User: The target is an antitoxin Xre-like helix-turn-helix domain-containing protein from Leisingera sp.: MTVDEDELRAIMGAVQRLFALWQLTDEQSAVLLGVTEKTWVRFRSGDHDGPIAADIWKRAANLLSIHASLQVLIGKPQCLKWIHRPNSAPMFAGQSALNTMIDGGLPAIERVKEYLQAELAQ

The starting minibinder is: SIPMEIIKILGKYSEDPLEFLKNALLIGKALISIYGDEFTEEEKEKLKKEFEEWYEENKDYYLELAKKQQ

The two are predicted to dock like this:
């Protein structure tokens, strides 16, 4: 999919800020976004050109939605810590949500988003 | 403003306009939080109202997009 370069820069700026708030390493950030660490460092520095995979876009949008949901459900500062905590709910099975998403890629990120949105609806 | 630009971009490229619309105001609050160190409390409140105004002005557009996908 083709996204305007300035629009892509704006979205990746928000993602970079979110990942900094979550205190992710560059390695964790790259895997979570589905890119190489080299590509992540380019994005973090504002160097965006060419087409972007729809997968990367979907990951970014879903992660922003996850943060939005956590802010309402838990509030600050716990909303920034939840992603790191081991979670006994069946879909996490003792892993953190962060590790669940790193291991499972986009499908896992979508499941975490849906889980939190279902919690908002109750 | 950057948070307002981002919400519009997310809507523009959303594959599910109805889901986007349901969460737009919530995402707006999250974006204010992500950029929070760049705004005073007055600026945050003004931006929140700007999101609410944008939402009301644009909700029918996203509802119509959702109908076309059915």
């Amino acid at each position: 999919m083709t996204v305007d370069e300035d629009e892509l820069r704006a979205i990746m700026g928000a993602v970079q800020r979110l990942f900094a708030l979550w205190q992710l390493t560059d390695e964790q950030s790259a895997v979570l976004l589905g890119v190489t660490e080299k590509t992540w460092v380019r994005f973090r520095s504002g160097d965006h050109d060419g087409p972007i995979a729809a997968d990367i876009w979907k990951r970014a949008a879903n992660l922003l939605s996850i943060h939005a949901s956590l802010q309402v459900l838990i509030g600050k500062p716990q909303c920034l810590k939840w992603i790191h905590r081991p979670n006994s709910a069946p879909m996490f099975a003792g892993q953190s949500a962060l590790n669940t998403m790193i291991d499972g890629g986009l499908p896992a990120i979508e499941r975490v988003k849906e889980y939190l949105q279902a919690e908002l609806a109750q | 403003s950057i948070p307002m630009e981002i919400i519009k971009i997310l809507g523009k490229y959303s594959e599910d306009p109805l889901e986007f619309l349901k969460n737009a105001l919530l995402i707006g609050k999250a974006l204010i939080s992500i950029y929070g160190d760049e705004f005073t409390e007055e600026e945050k409140e003004k931006l929140k109202k700007e999101f609410e105004e944008w939402y009301e002005e644009n909700k029918d557009y996203y509802l119509e997009l959702a109908k076309k996908q059915q």

Where do they meet?

Expert: The binder's first two helices lie across a mostly helical target surface, where nonpolar residues such as Ile11, Trp57 and Ala68 sit among charged Glu7, Arg17 and Lys58. All structures and binding outcomes here come from computer prediction, not measurement.

User: Binder Leu31, in helix 2, grazes target Ala14 and Leu64. Is L31Y bad news for binding?

Expert: Yes, predicted binding suffers badly. Tyrosine rests against Leu64 but is probably too bulky or polar here. The starting design remains the current lead.

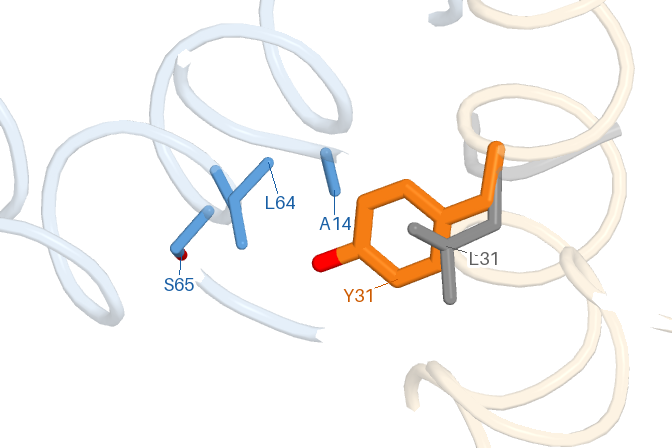
L31Y near target Ala14 and Leu64, with the old side chain gray, the new one orange and target residues blue. Dashes in these pictures mark polar contacts in a single prediction; some don't hold up in repeat predictions, and the text doesn't count them.

User: Binder Leu26 packs against target Ala68 and Val72. Is the L26W mutant a stronger binder?

Expert: No, it is predicted to bind about as well, so leucine stays. Tryptophan also reaches target Leu120, suggesting spare room that offers little reward.

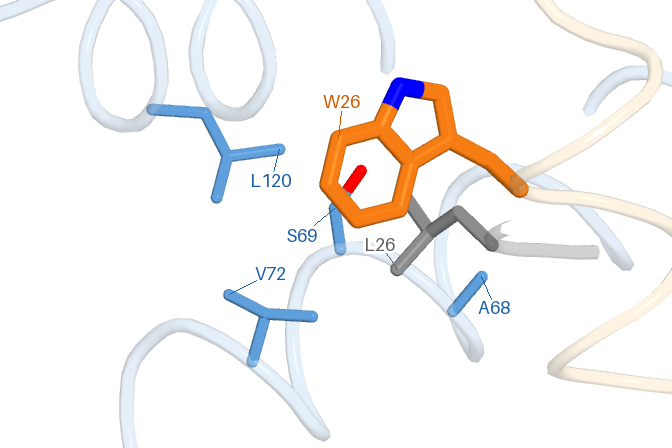
L26W beside target Ala68, Val72 and Leu120.

User: Binder Ser33 hydrogen-bonds to target Gln71 and Lys76, Glu38 pairs with target Arg17, and Tyr61 in helix 3 has no lasting contact. How does L26F with S33D, E38D and Y61K rank?

Expert: Level with the current lead in the predictions, so none is kept. Phe26 touches target Ala68 and Leu120. Asp33 hydrogen-bonds to His67 and Gln71 and pairs with Lys76, Asp38 retains Arg17, and Lys61 stays clear.

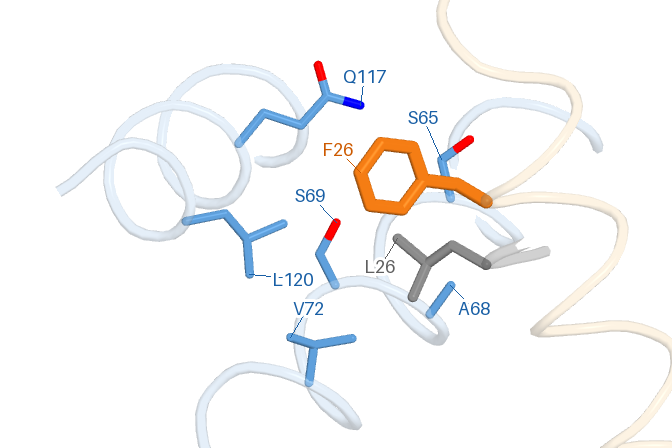
L26F near target Ala68, Val72 and Leu120.

User: Binder Tyr35 lies against target Ala14 and Arg17, hydrogen-bonding to Ala14's backbone. Does Y35F hurt?

Expert: No, good news: predicted binding rises, making this the current lead. Phenylalanine keeps both packing partners. Perhaps the hydroxyl's bond does not repay the cost of shedding water.

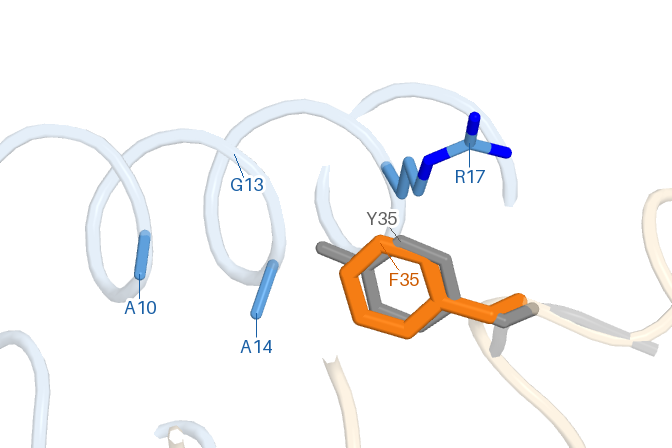
Y35F beside target Ala14 and Arg17.

User: Binder Glu15, in a loop, forms a salt bridge with target Lys58. Does E15D bind more strongly?

Expert: No, about equally by prediction, and glutamate stays. The shorter acid still reaches Lys58.

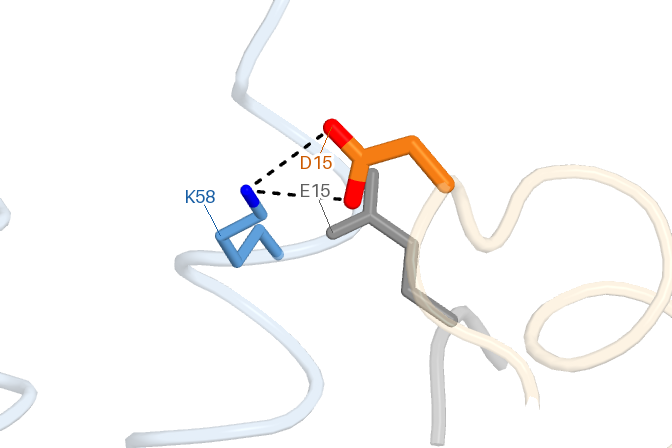
E15D beside target Lys58.

User: Binder Lys12 pairs with target Glu7, while Phe35 covers Ala14 and Arg17. Where does K12E with F35H rank?

Expert: Far below the current lead in predicted binding. The binder docks differently, with Glu12 at target Gln71 and Lys76, and His35 at Ala61. Charge reversal or a more polar ring could be responsible.

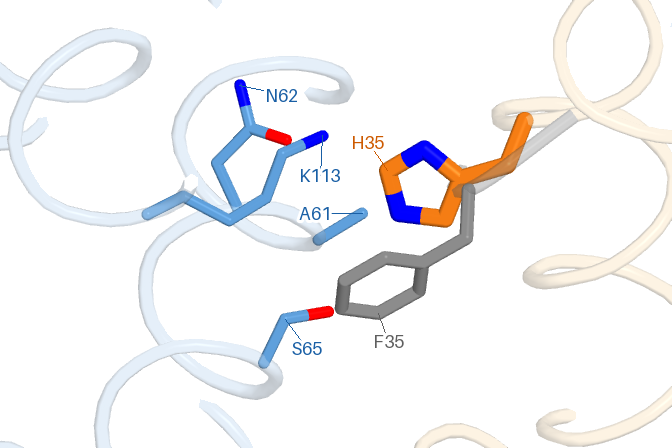
F35H near target Ala61 and Ser65, with the old binder overlaid on the new pose.

User: Is E38D alone bad news, given binder Glu38's bridge to target Arg17?

Expert: The prediction is neutral, and glutamate stays. Aspartate preserves the bridge, so length seems unimportant.

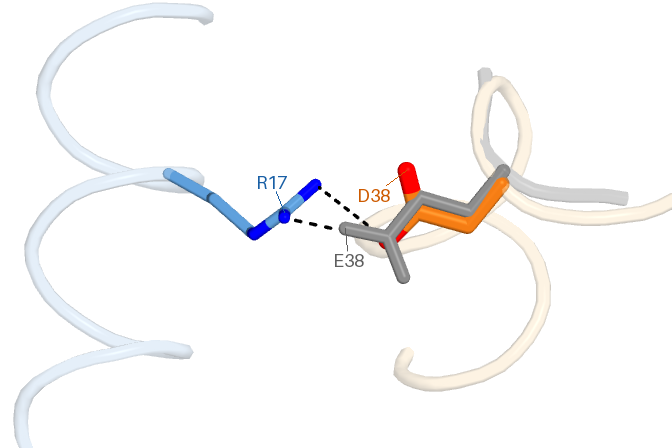
E38D beside target Arg17.

User: Binder Tyr13 touches target Met1, Val3 and Trp57 and hydrogen-bonds to Glu7. Lys29 brushes target Gln71, Ala30 meets Ala68, and Ser33 bonds to Gln71 and Lys76. Is the Y13F, K29R, A30V, S33G mutant stronger?

Expert: No, it is predicted to be much weaker and is dropped. Phe13 retains only Trp57, Arg29 and Gly33 lack steady contacts, and Val30 meets His67 and Ala68. Lost hydrogen bonds may contribute, though no substitution is isolated.

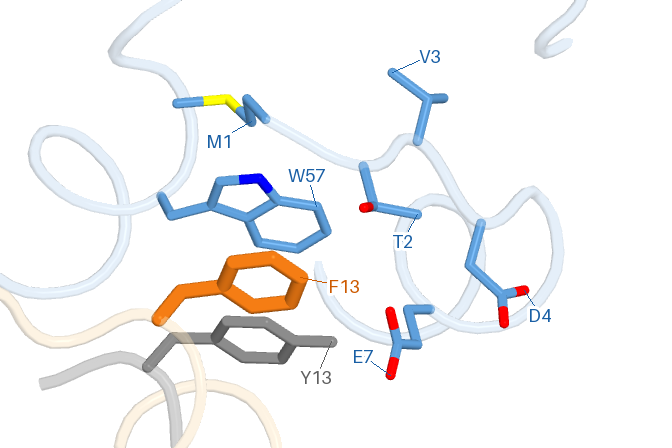
Y13F near target Met1, Val3, Glu7 and Trp57.

User: In helix 1, binder Ile9 contacts target Glu7, Ile11 and Trp57, and Leu10 contacts Ile11 and Ala61. How do I9V and L10A rank together with Y13L and A30D?

Expert: Far below the current lead, with no reliable docking predicted. Smaller side chains may underfill the nonpolar patch, and Asp30 could bury a charge against target Ala68.

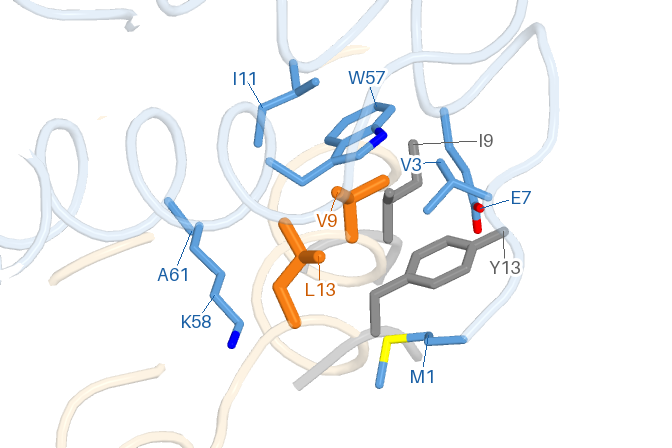
Y13L and I9V near target Glu7, Ile11 and Trp57.

User: Binder Lys29 and Ser33 both face target Gln71, with Ser33 also reaching Lys76. Do K29R and S33E harm binding?

Expert: No, predicted binding improves, and this becomes the current lead. Arg29 only skims Gln71, while Glu33 lies along Gln71 and forms a salt bridge with Lys76. That pairing may help, although the earlier mutant containing Asp33 makes it without gaining.

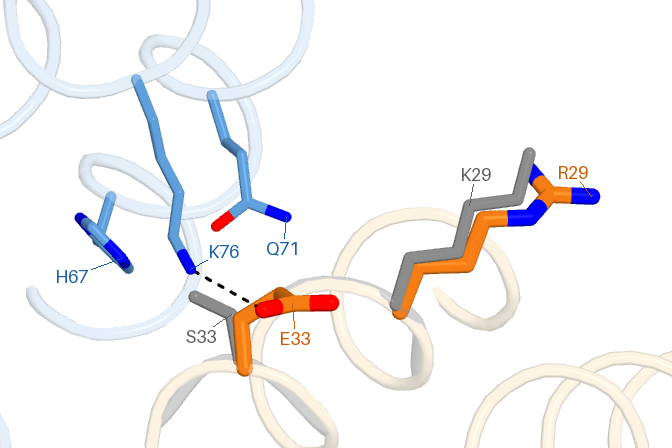
S33E and K29R near target His67, Gln71 and Lys76.

User: Binder Glu15 and Glu33 now pair with target Lys58 and Lys76. Is E15Q with E33K stronger?

Expert: No, predicted binding is far weaker, so both acids stay. Gln15 hydrogen-bonds to Lys58 and Lys33 touches Gln71, but both salt bridges vanish. Target Lys76 may also repel the new lysine.

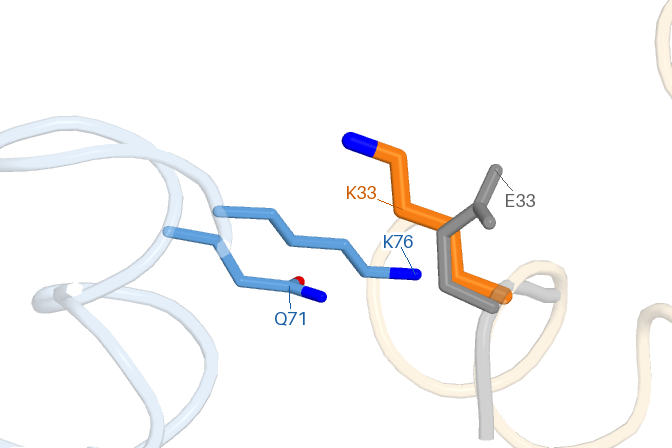
E33K near target Gln71 and Lys76.

User: Binder Asn23 hydrogen-bonds to target Gln117, and Ile34 touches Arg17 and His67. Tyr13 still sits by target Glu7 and Trp57, and Glu33 by Lys76. Where does Y13R, N23S, E33S, I34V rank?

Expert: Above the current lead in the predictions, so it takes over. Arg13 forms a salt bridge with Glu7 while touching Trp57. Ser23 keeps Gln117, Ser33 bonds to His67 and Gln71, and Val34 nestles against Ala14, Arg17 and Leu18. Binder Ile27 gains target Ala61 and Leu64, while binder Asp37 loses Arg17. Closer helix packing may help, but the credit cannot be divided.

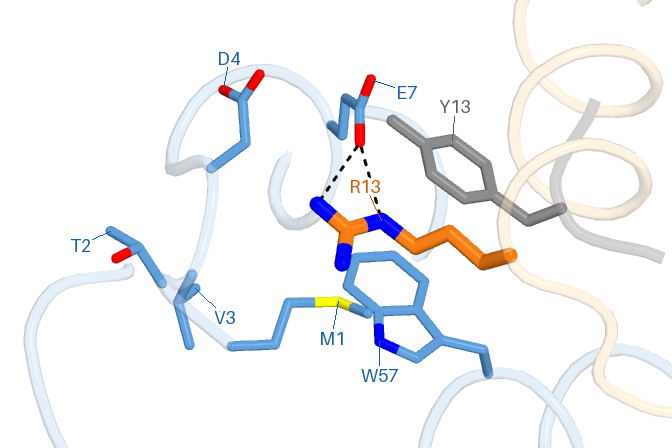
Y13R near target Glu7 and Trp57.

User: Binder Leu10 now contacts target Ile11, Trp57 and Ala61. Arg13 holds target Glu7, Ser33 holds His67 and Gln71, and Glu38 holds Arg17. Is L10Y, R13K, S33N, E38I bad news?

Expert: Yes, predicted binding drops sharply, without a dependable pose, and the mutant is discarded. Tyrosine may crowd the nonpolar patch, and isoleucine cannot form a salt bridge.

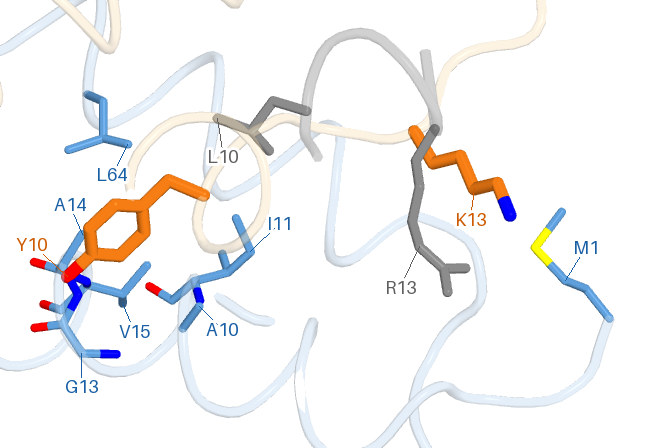
L10Y and R13K near target Ile11, Ala14 and Leu64, with the mutant overlaid on the earlier design's pose.

User: Does L10S alone, at that same nonpolar patch, bind more strongly?

Expert: No, far more weakly by prediction, so leucine stays. Serine hardly reaches target Ala61, and binder Ile9 and Ile27 lose contacts too. Leucine apparently anchors the surrounding packing.

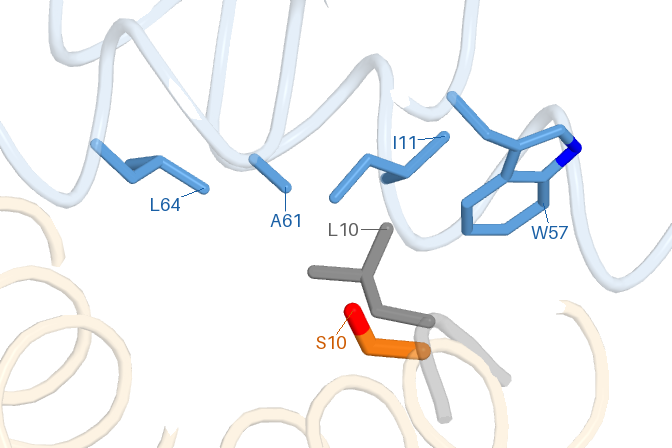
L10S near target Ile11, Trp57, Ala61 and Leu64.

User: Binder Ile9 and Leu10 share target Ile11 and Trp57, Ser23 bonds to Gln117, and Ile27 touches Ala61, Leu64 and Ser65. How does I9D, L10M, S23G, I27L rank?

Expert: Far below the current lead, with no trustworthy predicted pose. An acid beside target Glu7 and the nonpolar patch is one plausible cause among several.

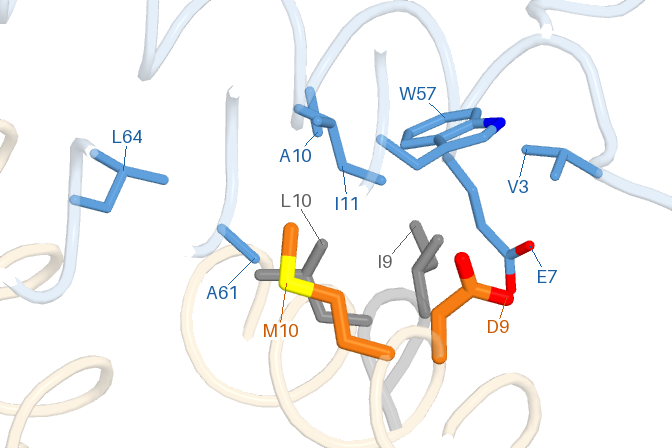
I9D and L10M near target Glu7, Ile11 and Trp57.

User: Binder Ser33 hydrogen-bonds to target His67 and Gln71. Does S33K hurt?

Expert: Yes, predicted binding falls steeply, and serine stays. Lysine touches Gln71 without either bond, and binder Arg29 loses target Ala68 and Val72. Positive charge near target Lys76 seems unwelcome, consistent with the E33K mutant.

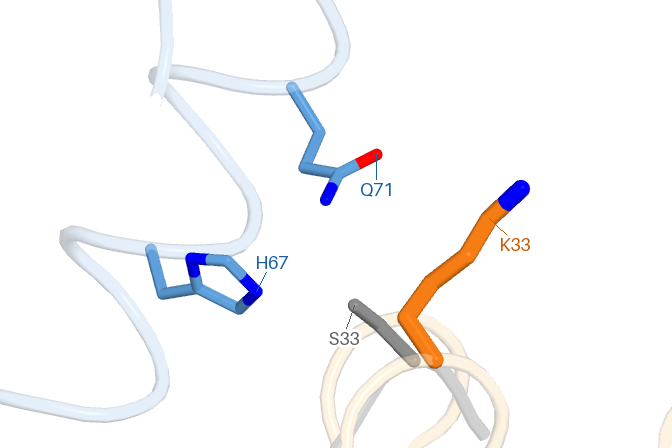
S33K near target His67 and Gln71.

User: Which design is best overall?

Expert: The one carrying Y13R, N23S, K29R, I34V and Y35F, predicted to bind far better than the start, with a confidently modelled interface: SIPMEIIKILGKRSEDPLEFLKSALLIGRALISVFGDEFTEEEKEKLKKEFEEWYEENKDYYLELAKKQQ

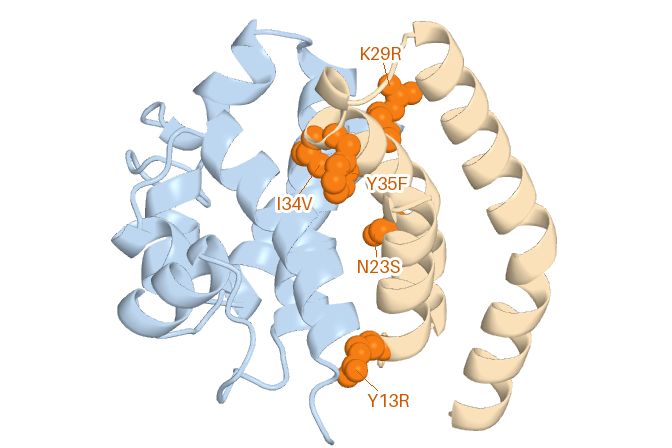
The final complex, with the target pale blue, the binder pale orange and side chains changed from the start as orange spheres.

User: What does this target want from a binder?

Expert: The predictions favor a snug nonpolar center. Binder Ile9 and Leu10 cover target Ile11 and Trp57, while Ile27, Ala30 and Leu31 meet target Leu64. Binder Val34 and Phe35 cover target Ala14 and Arg17, with phenylalanine preferred to tyrosine at 35. Position 26 tolerates larger rings without gain.

Around that center, the favored design sets binder Lys12 and Arg13 against target Glu7, and binder acids 19 and 38 against target Lys113 and Arg17. Either acid serves at 15 or 38. Position 33 suits serine or an acid that engages target His67, Gln71 or Lys76.

The predictions argue against serine at 10, tyrosine at 31 and lysine at 33. More tentatively, since these substitutions come in groups, they disfavor acids at 9, 12 or 30.